Interviewer: What surface of the target does this antibody Fv cover?

Designer: The target is toluene monooxygenase from Actinomycetota, possibly just one domain of it. The Fv covers several strands, a loop bearing hydrophobic side chains, and a neighbouring arginine-bearing loop. All structures and effects on binding discussed here are computed, not measured.

Interviewer: The target sequence is: MALMPVQGQVLGDFVINLVPIDSEDSMDVVAEKIAYHSVNRRVAKQDKPLRVRHHGHVLPRDATAESAGVGALDYLEAFYSDGAP

The starting design is: VH: QVQLVESGGGVVRPGRSLRLSCAASGFTSSIYQDNWVRQAPGKGLEWVAYINSNSSNKYYRDSVKGRFTISRDDSKNTLYLQMNSLRTEDTAVYYCARTEVTLLSEGTLAVRMDVWGLGTTVTVSS VL: DIVMTQSPLSLSVTPGEPASISCRSSQSLLESDGKSLLDWYLQKPGHSPQLLIYLVSNRASGVPDRFSGSGSGTEYTLKISRVEAEDVGVYYCMQLGDQSLTFGQGTKLEIK

Numbering is sequential along each chain. Binder residues are marked VH or VL, and the others belong to the target. What happens with VH I31V+N54E?

Designer: VH I31 lies against target Q7 and Y75, while VH N54 only grazes Y75 and E77. Predicted affinity rises, and this mutant becomes the parent sequence. The valine keeps the isoleucine's partners, and the glutamate settles against Y75. Its longer chain may reach the ring better, but neither replacement is tested alone.

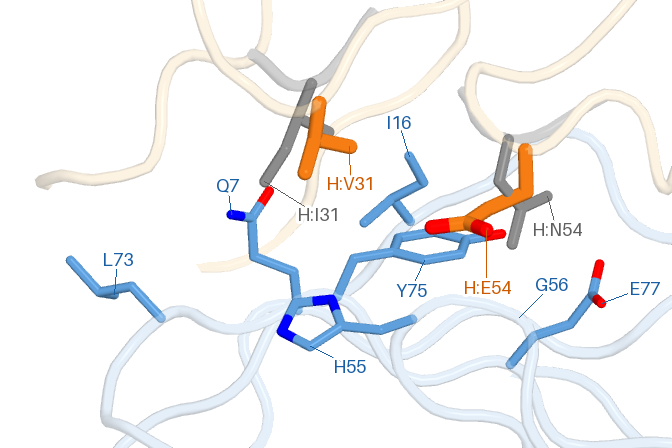
VH I31V+N54E near target Q7, Y75 and E77, with old side chains gray, new ones orange and target residues blue. In every panel, a dashed line is a polar contact in that particular model; the text counts only contacts that most of the models share.

Interviewer: What about VH S56R + VL L101W?

Designer: VH S56 hydrogen-bonds to E77, and VL L101 rests on F14. The mutant ranks worse and is dropped. Its placement on the target is too uncertain for contacts to explain why.

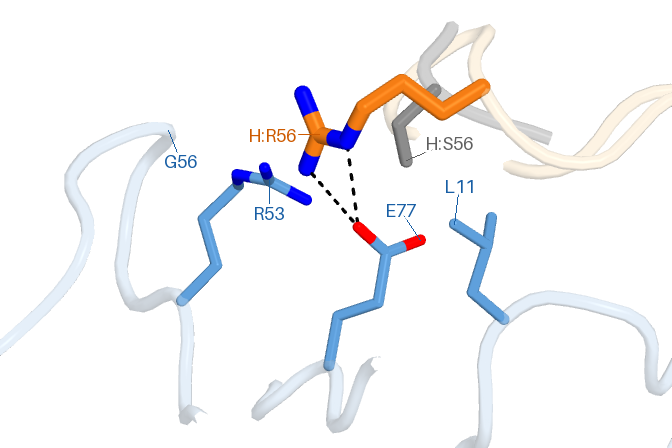
VH S56R with target L11, R53, G56 and E77.

Interviewer: And VH S56T?

Designer: This replaces the same serine, the partner of E77. The ranking hardly moves, so the parent sequence stays. Threonine keeps the hydrogen bond, suggesting that either hydroxyl serves in this setting.

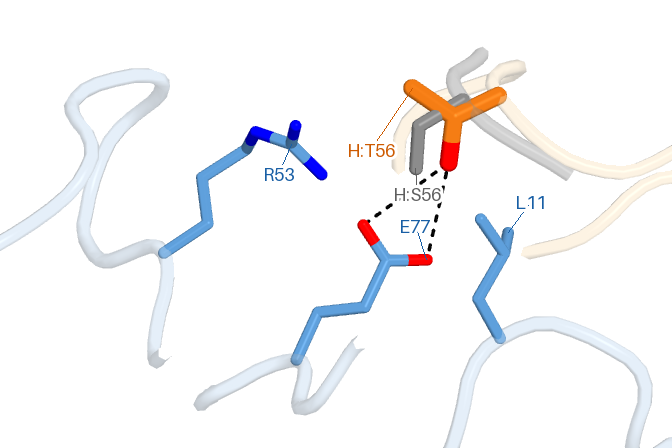
VH S56T beside target L11, R53 and E77.

Interviewer: How does VH G107L+V111R fare?

Designer: VH G107 forms a backbone-to-backbone hydrogen bond with L18, and VH V111 touches F14. Predicted affinity is about level, and neither replacement is kept. The leucine only brushes L18, while the arginine bonds to the I16 backbone. VH V101 gains contact with I16 and VH L109 with N17 and L18, but VL L37 leaves R42. The gains and losses may cancel.

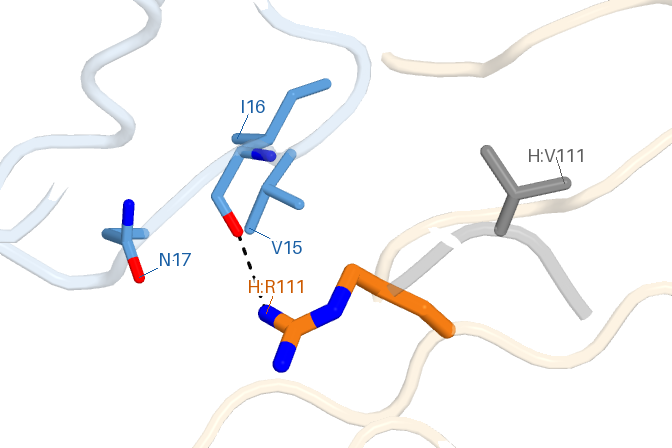
VH V111R near target V15, I16 and N17, with the old binder laid onto the new pose.

Interviewer: What does VH V111H do?

Designer: Again the starting point is valine against F14. The modelled interaction gets much stronger, and histidine is carried forward. It both lies against I16 and hydrogen-bonds to its backbone. VH V101 also reaches I16, VH L109 meets Q7 and N17, and VL L37 loses R42. The likely benefit is a snug side chain that also satisfies a backbone polar group, which valine cannot do. Arginine bonds there too, but its different shape or the accompanying VH G107L may offset that.

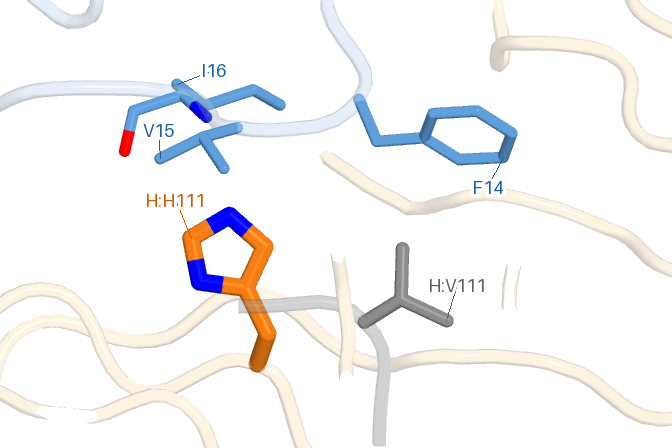
VH V111H near target F14, V15 and I16, with the old binder superimposed on the new pose.

Interviewer: What about VL E31Y?

Designer: VL E31 forms salt bridges with R41 and R42. The mutant is predicted to bind about as well, and is not adopted. Tyrosine lies along both arginines and hydrogen-bonds to R42, while VH H111 picks up V15. An aromatic ring against arginine may make up for the lost charge pairing.

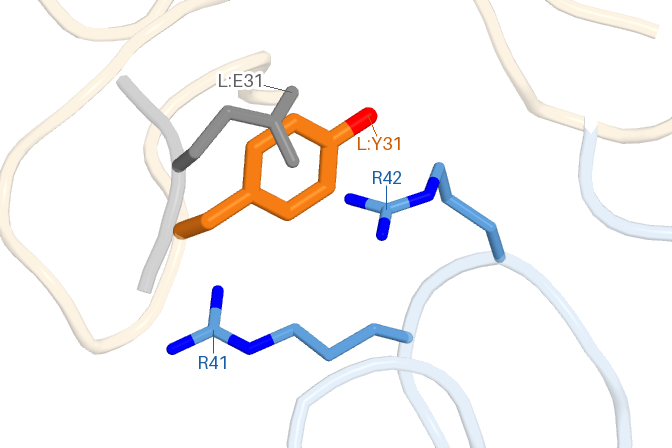
VL E31Y with target R41 and R42.

Interviewer: And VH V101W + VL L96I?

Designer: VH V101 contacts I16, and VL L96 contacts F14. Predicted affinity falls sharply, so the parent sequence stands. The tryptophan touches V15 and I16, the isoleucine stays on F14, and VL Q99 gains G12. However, VH H111 loses both its hydrogen bond and its packing with I16. The bulky tryptophan may crowd it out, though the VL replacement could contribute.

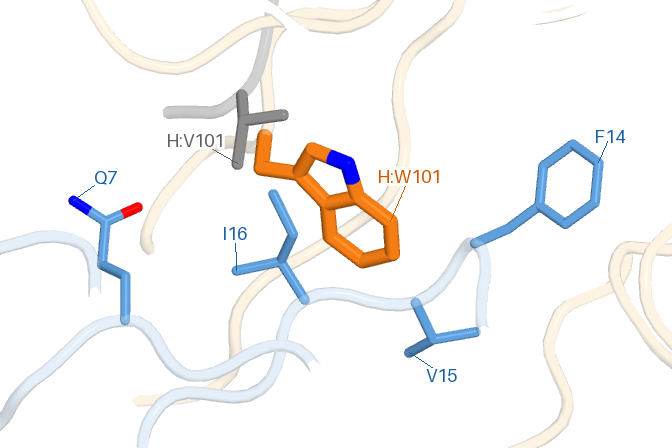
VH V101W among target Q7, F14, V15 and I16.

Interviewer: What comes of VH L103I + VL L30V?

Designer: VH L103 sits against L18 and L73, and VL L30 has a backbone hydrogen bond with R41. The mutant ranks about the same and is set aside. Isoleucine keeps both hydrophobic partners, valine only skims R41, and VH V101 loses I16. Those lost contacts seem to matter little here.

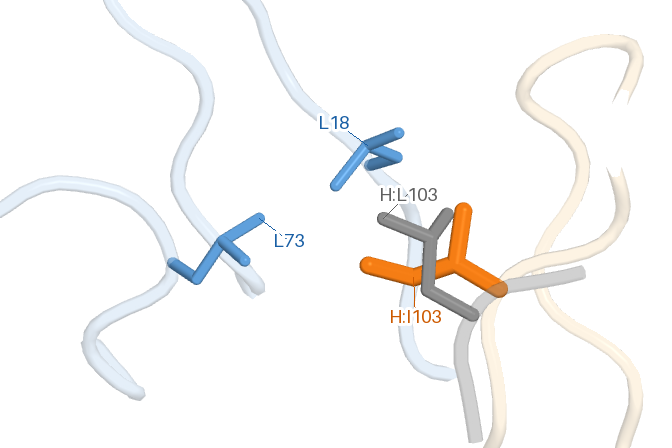
VH L103I with target L18 and L73.

Interviewer: What does VH S56T do in the present parent sequence?

Designer: The serine still hydrogen-bonds to E77. This time the mutant ranks better, and threonine is kept. It preserves that bond and also leans on R53, plausibly through its extra methyl group. The earlier, neutral version lacks this contact. The two backgrounds differ only by VH V111H, which may shift the binder enough to bring R53 within reach.

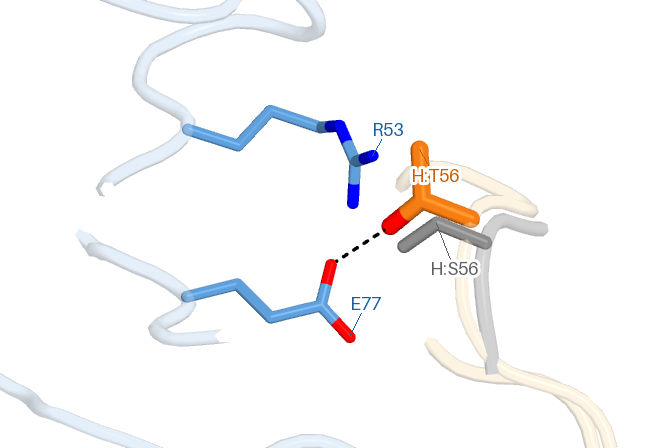
VH S56T beside target R53 and E77.

Interviewer: How about VH L103I + VL G97A?

Designer: VH L103 now rests on L18, and VL G97 has marginal contact with R42. The modelled interaction is essentially unchanged, and the parent sequence stays. Isoleucine touches L73 instead, and alanine remains at the fringe of R42. Trading one hydrophobic neighbour for another probably gains nothing.

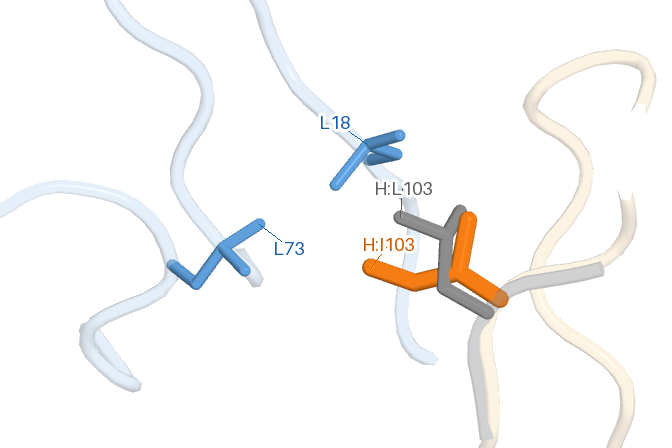
VH L103I near target L18 and L73.

Interviewer: What happens with VH Q33K+V101T?

Designer: VH Q33 bonds to the F14 backbone and touches I16, while VH V101 grazes Q7 and I16. This mutant is predicted to bind far worse and is discarded. Lysine keeps the backbone bond and lies against F14, and threonine bonds to Q7 and contacts I16. Their neighbours rearrange: VH Y50 and VH N57 gain bonds to the target loop's backbone, but VH Y50 loses Q9, VH W47 loses F14 and VH E54 loses H55. Burying a charge beside F14 may be costly, though the two replacements cannot be separated.

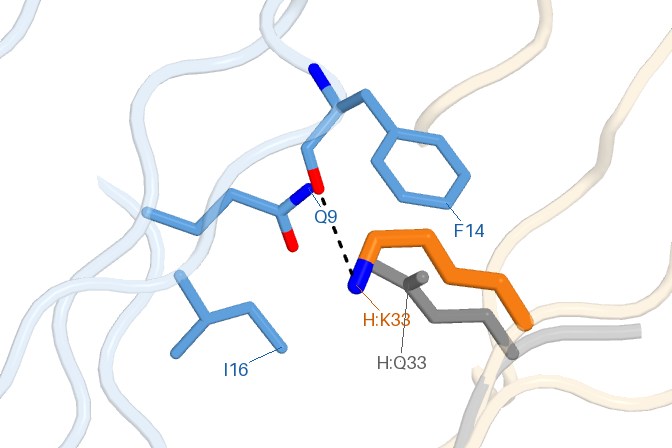
VH Q33K with target Q9, F14 and I16.

Interviewer: And VH H111L + VL S100R?

Designer: VH H111 touches V15 and I16 and bonds to the I16 backbone, whereas VL S100 scarcely reaches F14. The modelled interaction gets much weaker, so neither is kept. Leucine retains only V15, and arginine remains peripheral. VH N52 gains a bond to E77, while VH E54 loses H55 and G56. Leucine's side chain cannot hydrogen-bond to I16, which is a likely cause, although the added arginine may share the blame.

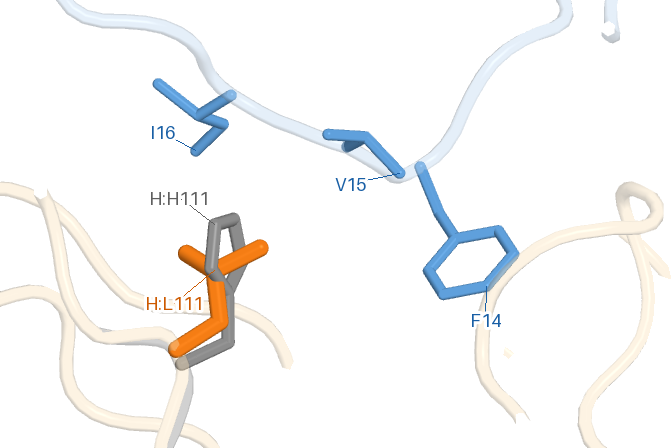
VH H111L near target F14, V15 and I16.

Interviewer: What about VL E31V+D98N?

Designer: VL E31 pairs with R41 and R42, and VL D98 lightly touches F14 and R42. Predicted affinity holds roughly steady, and the parent sequence is retained. Valine rests against R42, and asparagine bonds to that arginine's backbone. Again the salt bridges appear replaceable by other contacts.

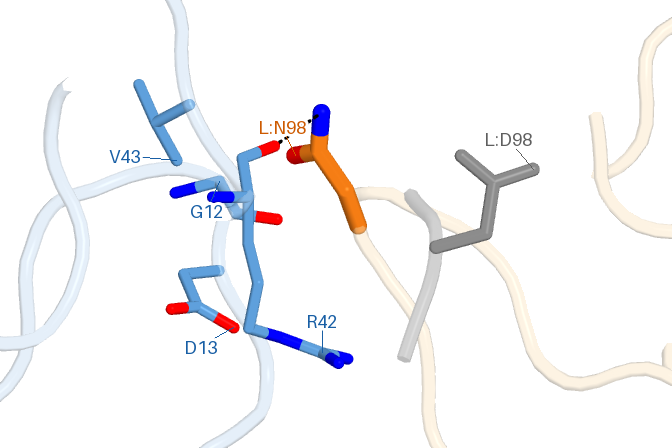
VL D98N near target G12, D13, R42 and V43, with the old binder laid onto the new pose.

Interviewer: And VL D33N?

Designer: VL D33 has no consistent contact with the target. The mutant ranks about level and is not carried forward. Asparagine finds no steady partner either, so the charge here probably matters little.

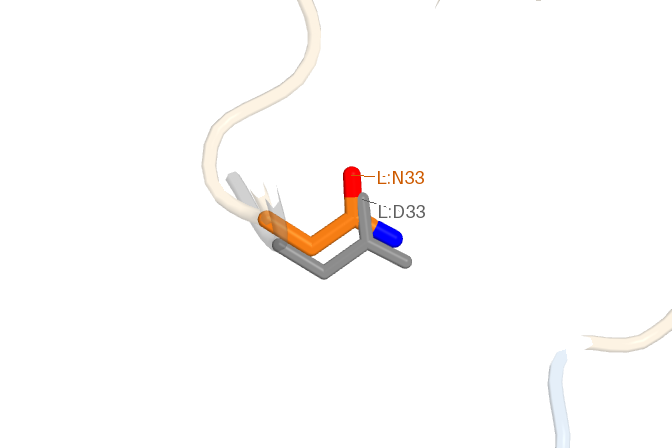
VL D33N, with no target residue close enough to be drawn.

Interviewer: How does VH H111Q fare?

Designer: The histidine lies against V15 and I16 and bonds to the I16 backbone. Predicted binding is about the same, so histidine stays. Glutamine reproduces those contacts and adds a bond to the F14 backbone. This suggests that the position needs a well-fitting hydrogen-bonding group, with or without a ring.

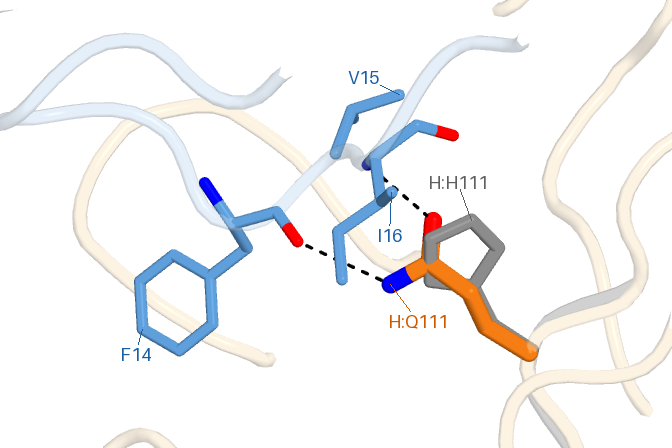
VH H111Q with target F14, V15 and I16.

Interviewer: What comes of VH Y50R + VL E31D?

Designer: VH Y50 bonds to Q9 and rests on F14, and VL E31 pairs with R41 and R42. Predicted affinity rises, and both replacements enter the parent sequence. Arginine keeps contact with F14 and bonds to the backbone of G12 and D13. Aspartate keeps the R42 salt bridge and bonds to N17. VH Q33 takes over Q9 and leans on F14, and VH N57 bonds to the V10 backbone, while VH W47 loses F14 and VH E54 loses H55 and G56. Arginine's hydrogen-bond donors plausibly suit the loop's carbonyls, but the credit belongs to the pair.

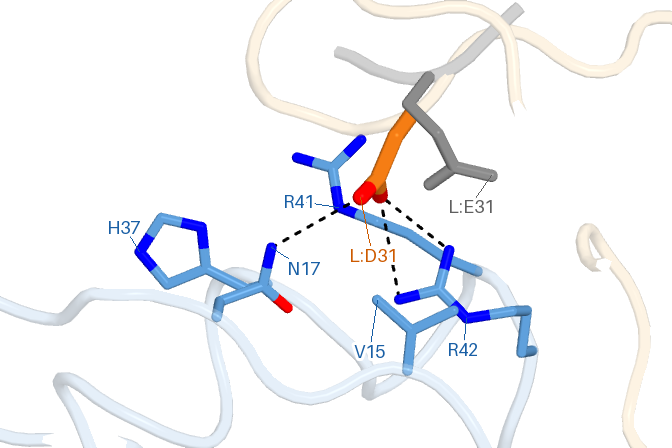
VL E31D near target N17, H37, R41 and R42.

Interviewer: What about VH V31T + VL S32K?

Designer: VH V31 lies against Q7 and Y75. VL S32 bonds to H37 and nestles against it and R41. The mutant ranks far worse and is rejected. Threonine bonds to Q7 but gives up Y75, and lysine keeps only R41. VH V101 gains I16, but VL D31 loses both N17 and R42. A long, positive side chain beside the target's arginines may disrupt this patch, though losing Y75 could also matter.

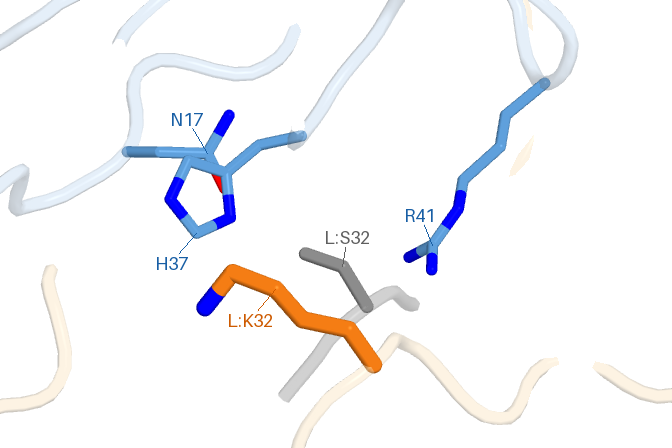
VL S32K with target N17, H37 and R41.

Interviewer: Which design is best overall?

Designer: It carries VH I31V+Y50R+N54E+S56T+V111H + VL E31D. It is predicted to bind far better than the starting design, and its interface is modelled with confidence.

Its sequence is: VH: QVQLVESGGGVVRPGRSLRLSCAASGFTSSVYQDNWVRQAPGKGLEWVARINSESTNKYYRDSVKGRFTISRDDSKNTLYLQMNSLRTEDTAVYYCARTEVTLLSEGTLAHRMDVWGLGTTVTVSS VL: DIVMTQSPLSLSVTPGEPASISCRSSQSLLDSDGKSLLDWYLQKPGHSPQLLIYLVSNRASGVPDRFSGSGSGTEYTLKISRVEAEDVGVYYCMQLGDQSLTFGQGTKLEIK

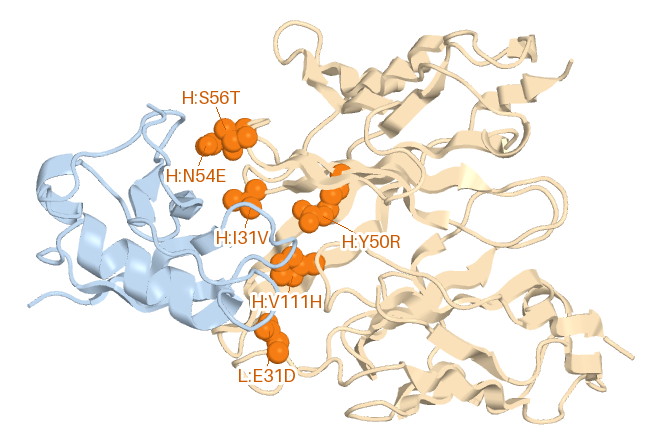
The whole final complex, with the target pale blue, the binder pale orange and side chains that differ from the start as orange spheres.

Interviewer: So what does this target want from a binder?

Designer: The predictions favor covering the hydrophobic side chains of F14, V15 and I16 while hydrogen-bonding to that loop's backbone. The clearest case is VH 111, where histidine or glutamine does both. VH Q33, VH R50 and VH N57 supply further backbone bonds, VL L96 and VL L101 cover F14, and VH L103 and VH L109 cover L18.

Around that core, they favor threonine at VH 56 for E77 and R53, and the combination of VH V31 and VH E54 against Y75. By the target's arginines, they favor keeping the small serine at VL 32, while VL 31 accepts acidic, aromatic or aliphatic side chains.

The warnings are less certain, since each comes from paired replacements. The predictions argue against a purely hydrophobic side chain at VH 111, great bulk at VH 101, lysine at VH 33 or VL 32, and arginine at VH 56 together with tryptophan at VL 101.